Client: Which surface of the target does this antibody Fv cover?
The target is a bacterial DUF1801 domain-containing protein: MKSVEVDKYLADLDPDRKAALETIRSLIFDTIPGVVETMKYRMPTYELEDVVCAVASQKHYMSLYMDTFLVEKYRSTLGNLDIGKSCIRFKRINDLPLNIVKKILVETVKRKGRA
The starting Fv is: VH: QVQLQQSGAELVKPGASVKISCKASGVTFTKYTYNWVKQRPGKGLEWIGQINLRYRYINYNGKFKGKATLTADKSSSTAYMQLSSLSSEDSAVYFCARGTRPDSLSTMGYWGQGTSVTVSS VL: DIQMTQTTSSLSASLGDRVTISCRASQDLDGDLNWYQQKPDGTVKLLIYYASKLQSGVPSRFSGSGSGTDYSLTISNLEQEDIATYFCQQGFSNVLTFGGGTKLEIK

Consultant: A mostly helical face, with hydrophobic residues flanked by charges. Numbering sequentially along each chain, heavy-chain CDR-H2 covers target T23, L27, D30 and L98, and CDR-H3 reaches L98, N99 and K102. The light chain meets target K73, Y74, T77 and K103. All structures and binding outcomes here are computational predictions, not measured results.

Client: With that design as the baseline, what do heavy-chain Y57F and light-chain F92T do?

Consultant: The mutant ranks worse. In CDR-H2, F57 still touches target L98 but lacks the hydroxyl that bonded to its backbone. In CDR-L3, the small T92 gives up phenylalanine's packing against target Y74 and T77. Either loss could be responsible.

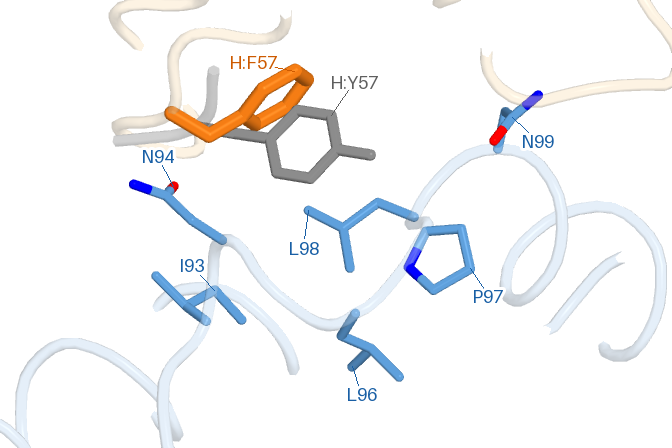
Heavy-chain Y57F near target L96 and L98, with the old side chain gray, the new one orange and target residues blue. Only one of the repeated predictions is pictured each time, with dashes for its possible hydrogen bonds; a bond that most other predictions lack is treated as absent in the text.

Client: What about heavy-chain D103R?

Consultant: It scores far below the baseline, and the model cannot place it reliably. D103, in CDR-H3, forms a salt bridge with target K102, so a bulky, positive arginine probably turns attraction into repulsion.

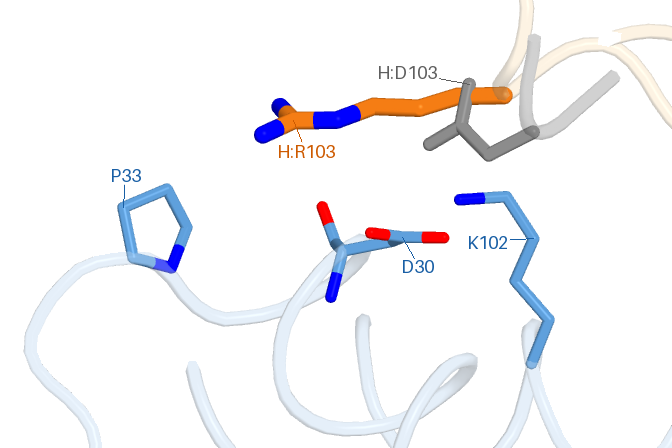
Heavy-chain D103R laid onto the earlier pose, near target D30 and K102.

Client: And heavy-chain Y57H with D103S?

Consultant: That pair is expected to enhance affinity and becomes the baseline. Tyrosine bonded to the backbone of target L98; histidine bonds to the backbone of I93 and L96, and rests against I93 and L98. S103 replaces the salt bridge to target K102 with hydrogen bonds, so a negative charge seems dispensable there. The credit cannot be divided between them.

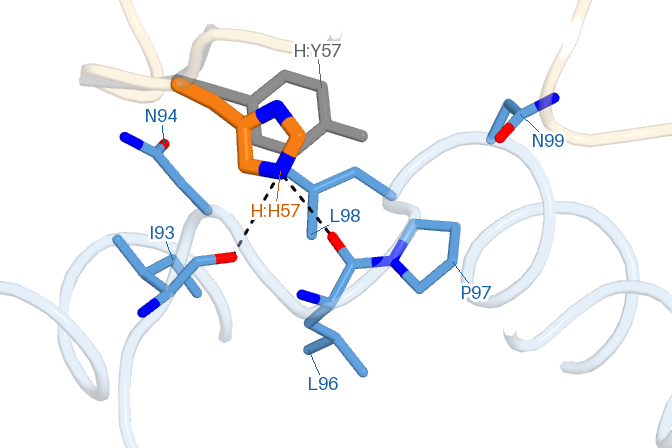
Heavy-chain Y57H beside target I93, L96 and L98.

Client: How do heavy-chain I58T and S106T fare?

Consultant: They rank about level, so the baseline stays. Position 58 bonds to target N94 through its backbone, which threonine does equally. In CDR-H3, T106 leans on target N99, which serine only grazed, without evident benefit.

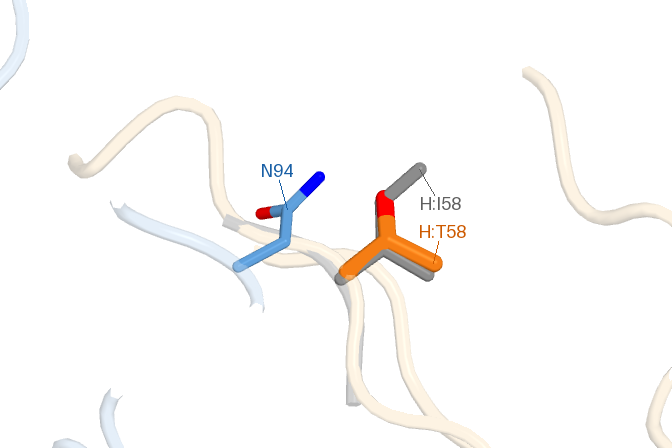
Heavy-chain I58T next to target N94.

Client: What happens with light-chain D30I and F92L?

Consultant: By the model, this mutant is less likely to bind. In CDR-L1, I30 trades a salt bridge with target K73 for nonpolar contact with K73 and Y74. L92 still reaches Y74 and T77 and adds K103, while heavy-chain H57 loses its bonds to the target backbone. The new contacts apparently fail to repay the lost polar ones.

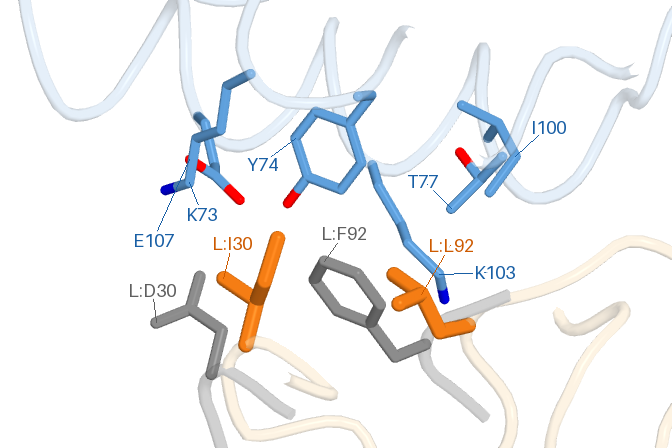
Light-chain F92L and D30I near target K73, Y74 and T77.

Client: And heavy-chain R54F with light-chain D32N?

Consultant: Together they are expected to reduce affinity. F54, in CDR-H2, lies against target S26 instead of pairing with target D30. N32, in CDR-L1, keeps only a hydrogen bond to target K103. Each gives up a salt bridge, a plausible cost on this charged surface.

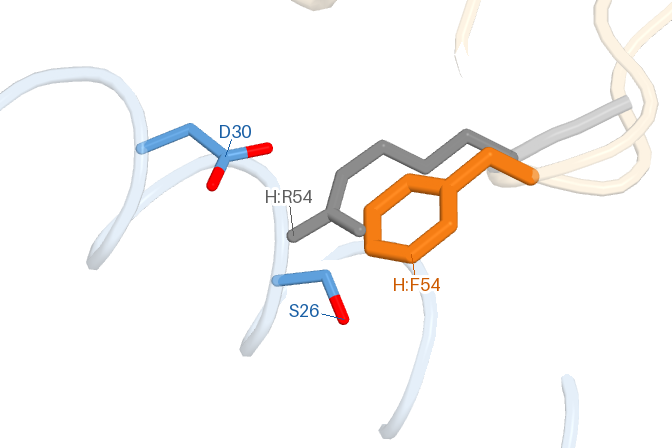
Heavy-chain R54F beside target S26 and D30.

Client: What of heavy-chain R54K with H57N?

Consultant: The mutant ranks far worse. K54 preserves the salt bridge to target D30. N57 bonds to target N94 and still touches L98, but loses histidine's backbone bonds to I93 and L96 and its packing on I93. That makes H57N the likelier cause, though it is not isolated.

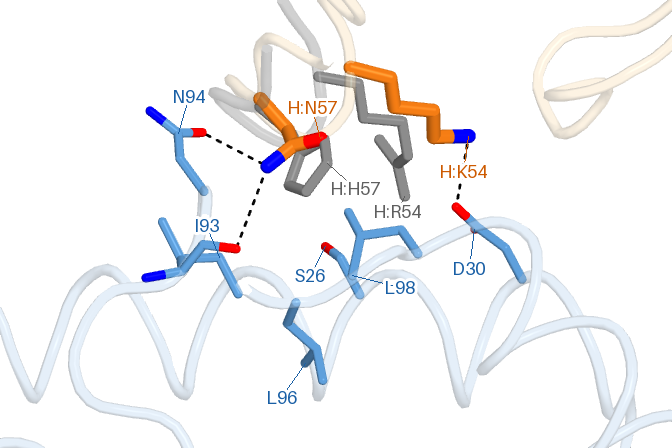
Heavy-chain H57N and R54K near target D30, I93, N94 and L96.

Client: How does light-chain L96T do?

Consultant: It scores about the same, and is not kept. This CDR-L3 leucine only brushes target N99, and threonine makes no lasting contact, so the position seems peripheral.

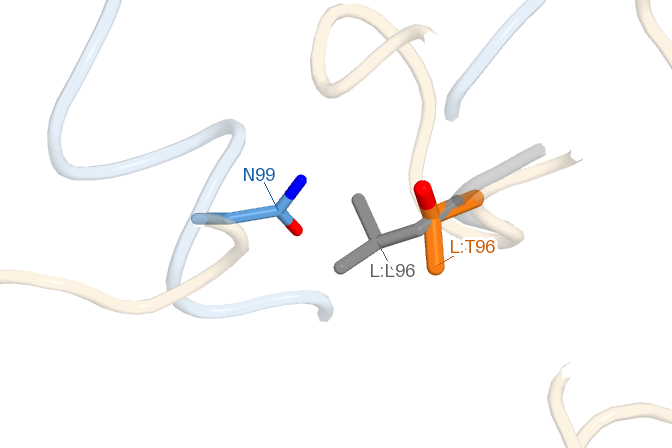
Light-chain L96T near target N99.

Client: What about heavy-chain Y55N and L105R?

Consultant: The model finds this mutant far less likely to bind and gives it no dependable pose. In the baseline, Y55 of CDR-H2 spreads across target T23, S26, L27, D30 and L98 and hydrogen-bonds to T23 and D30. L105 of CDR-H3 sits against L98 and N99. Asparagine is probably too small to cover that patch, and arginine brings charge to a hydrophobic spot near target K102.

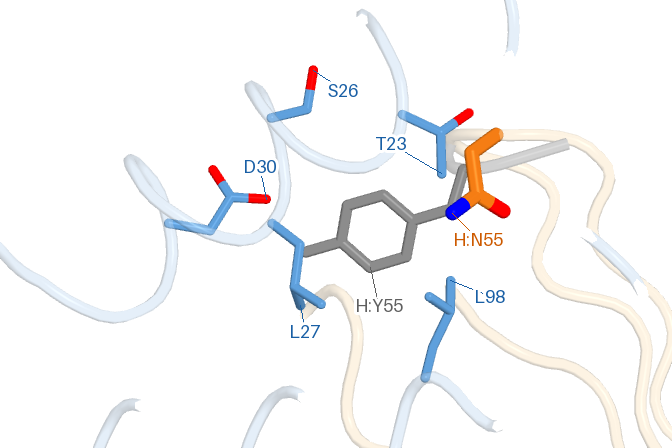
Heavy-chain Y55N laid onto the earlier pose, near target T23, L27, D30 and L98.

Client: And heavy-chain I58Y with S104D?

Consultant: Predicted affinity is essentially unchanged, so the baseline holds. Y58 keeps the backbone bond to target N94 and adds some packing there. In CDR-H3, D104 stays at the fringe of target K102, as serine did, and forms no salt bridge.

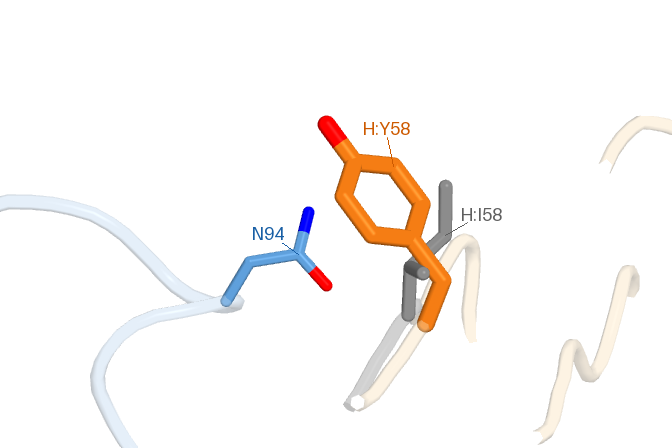
Heavy-chain I58Y beside target N94.

Client: What do heavy-chain S103Q and light-chain F92Q do?

Consultant: They score far below the baseline, with no trustworthy pose to inspect. The mutations replace a serine bonded to target K102 and a ring lying against Y74 and T77. Losing that aromatic packing may be costly, but this mutant cannot separate the two.

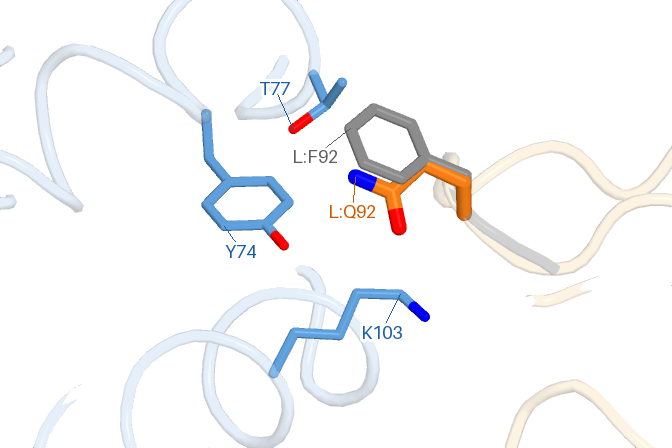
Light-chain F92Q laid onto the earlier pose, near target Y74, T77 and K103.

Client: How about light-chain D30E and F92W?

Consultant: This mutant ranks better and takes over as the baseline. E30 retains the salt bridge to target K73 and remains near the like-charged E107. W92 retains the packing on Y74 and T77, and light-chain G91 gains a backbone bond to target N99. A broader ring or longer acid may fit better, but the largely unchanged contacts do not settle it.

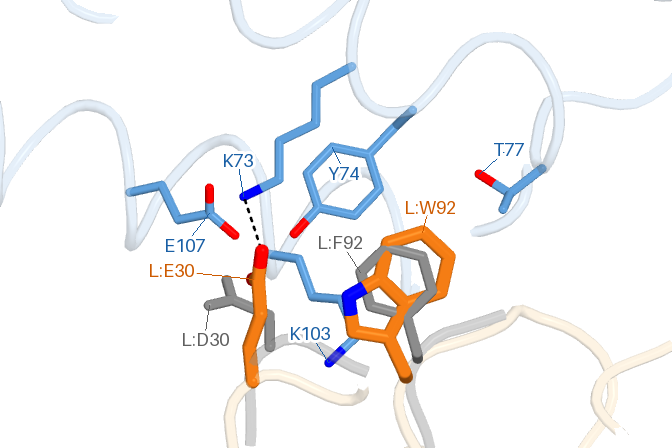
Light-chain F92W and D30E near target K73, Y74, T77 and E107.

Client: And heavy-chain S103Q with S106T?

Consultant: They score above the baseline and are carried forward. Q103 keeps the backbone bond to target K102 but loses serine's other hydrogen bond, while T106 settles against N99. Light-chain N94 gains contact with target T77 and I100, though the G91 bond to N99 goes. Neither mutation can claim the gain alone. Since Q103 is tolerated here, F92Q looks the likelier cause of the earlier large drop.

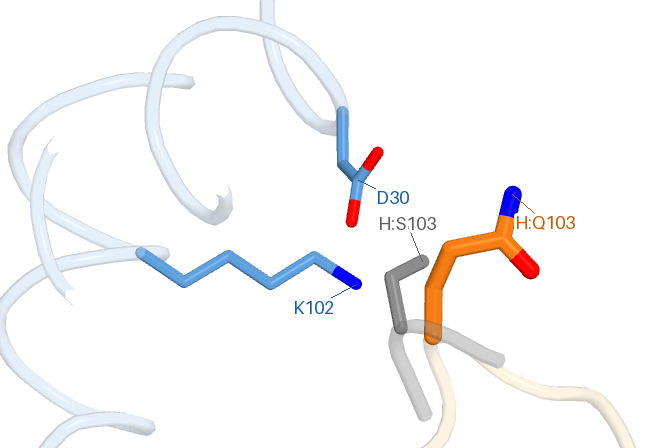
Heavy-chain S103Q near target D30 and K102.

Client: What does heavy-chain L105F do?

Consultant: It is expected to enhance affinity and becomes the baseline. Leucine touched target L98 and N99; phenylalanine also reaches L27 and K102. Heavy-chain Q103 now takes over from heavy-chain Y55 in resting against target D30. As a lone mutation, L105F earns the credit, probably by filling the hydrophobic patch more completely.

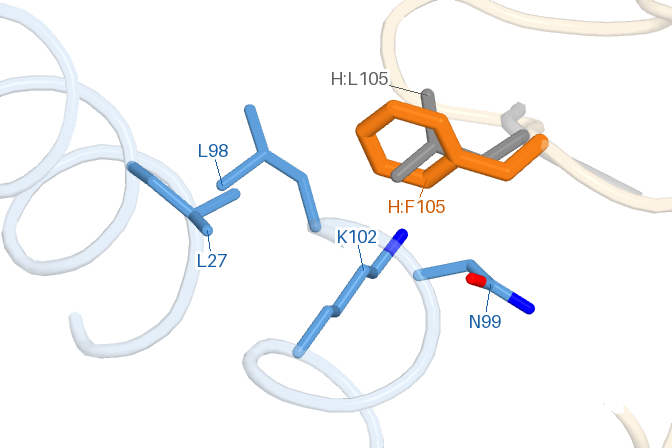
Heavy-chain L105F among target L27, L98, N99 and K102.

Client: Which design comes out best overall?

Consultant: The one with heavy-chain Y57H, D103Q, L105F and S106T plus light-chain D30E and F92W. It ranks far better than the start, with a confidently predicted interface.
Its sequence is: VH: QVQLQQSGAELVKPGASVKISCKASGVTFTKYTYNWVKQRPGKGLEWIGQINLRYRHINYNGKFKGKATLTADKSSSTAYMQLSSLSSEDSAVYFCARGTRPQSFTTMGYWGQGTSVTVSS VL: DIQMTQTTSSLSASLGDRVTISCRASQDLEGDLNWYQQKPDGTVKLLIYYASKLQSGVPSRFSGSGSGTDYSLTISNLEQEDIATYFCQQGWSNVLTFGGGTKLEIK

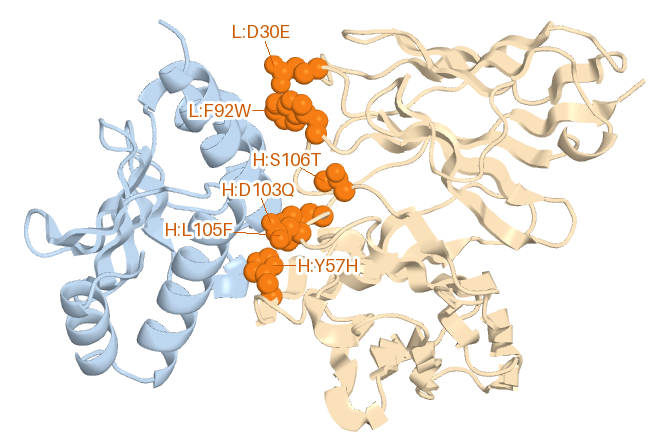
The final complex, with the target pale blue, the binder pale orange and side chains that differ from the start as orange spheres.

Client: So what does this target want from a binder?

Consultant: The predictions favor aromatic rings on its hydrophobic patches: heavy-chain Y55 and F105 over target L27 and L98, and light-chain W92 against Y74 and T77. They favor histidine at heavy-chain 57, bonding to the target backbone at I93 and L96. Around these, they favor complementary charges, with heavy-chain R54 facing target D30, and light-chain E30 and D32 facing K73 and K103.

Heavy-chain 103 can be neutral and polar, but arginine beside target K102 is best avoided. Mutants that remove the rings at heavy-chain 55 or light-chain 92, or the outer salt bridges, rank worse, although that evidence comes from paired mutations. Heavy-chain 58 and 104 and light-chain 96 appear tolerant, with little predicted gain from the changes tried.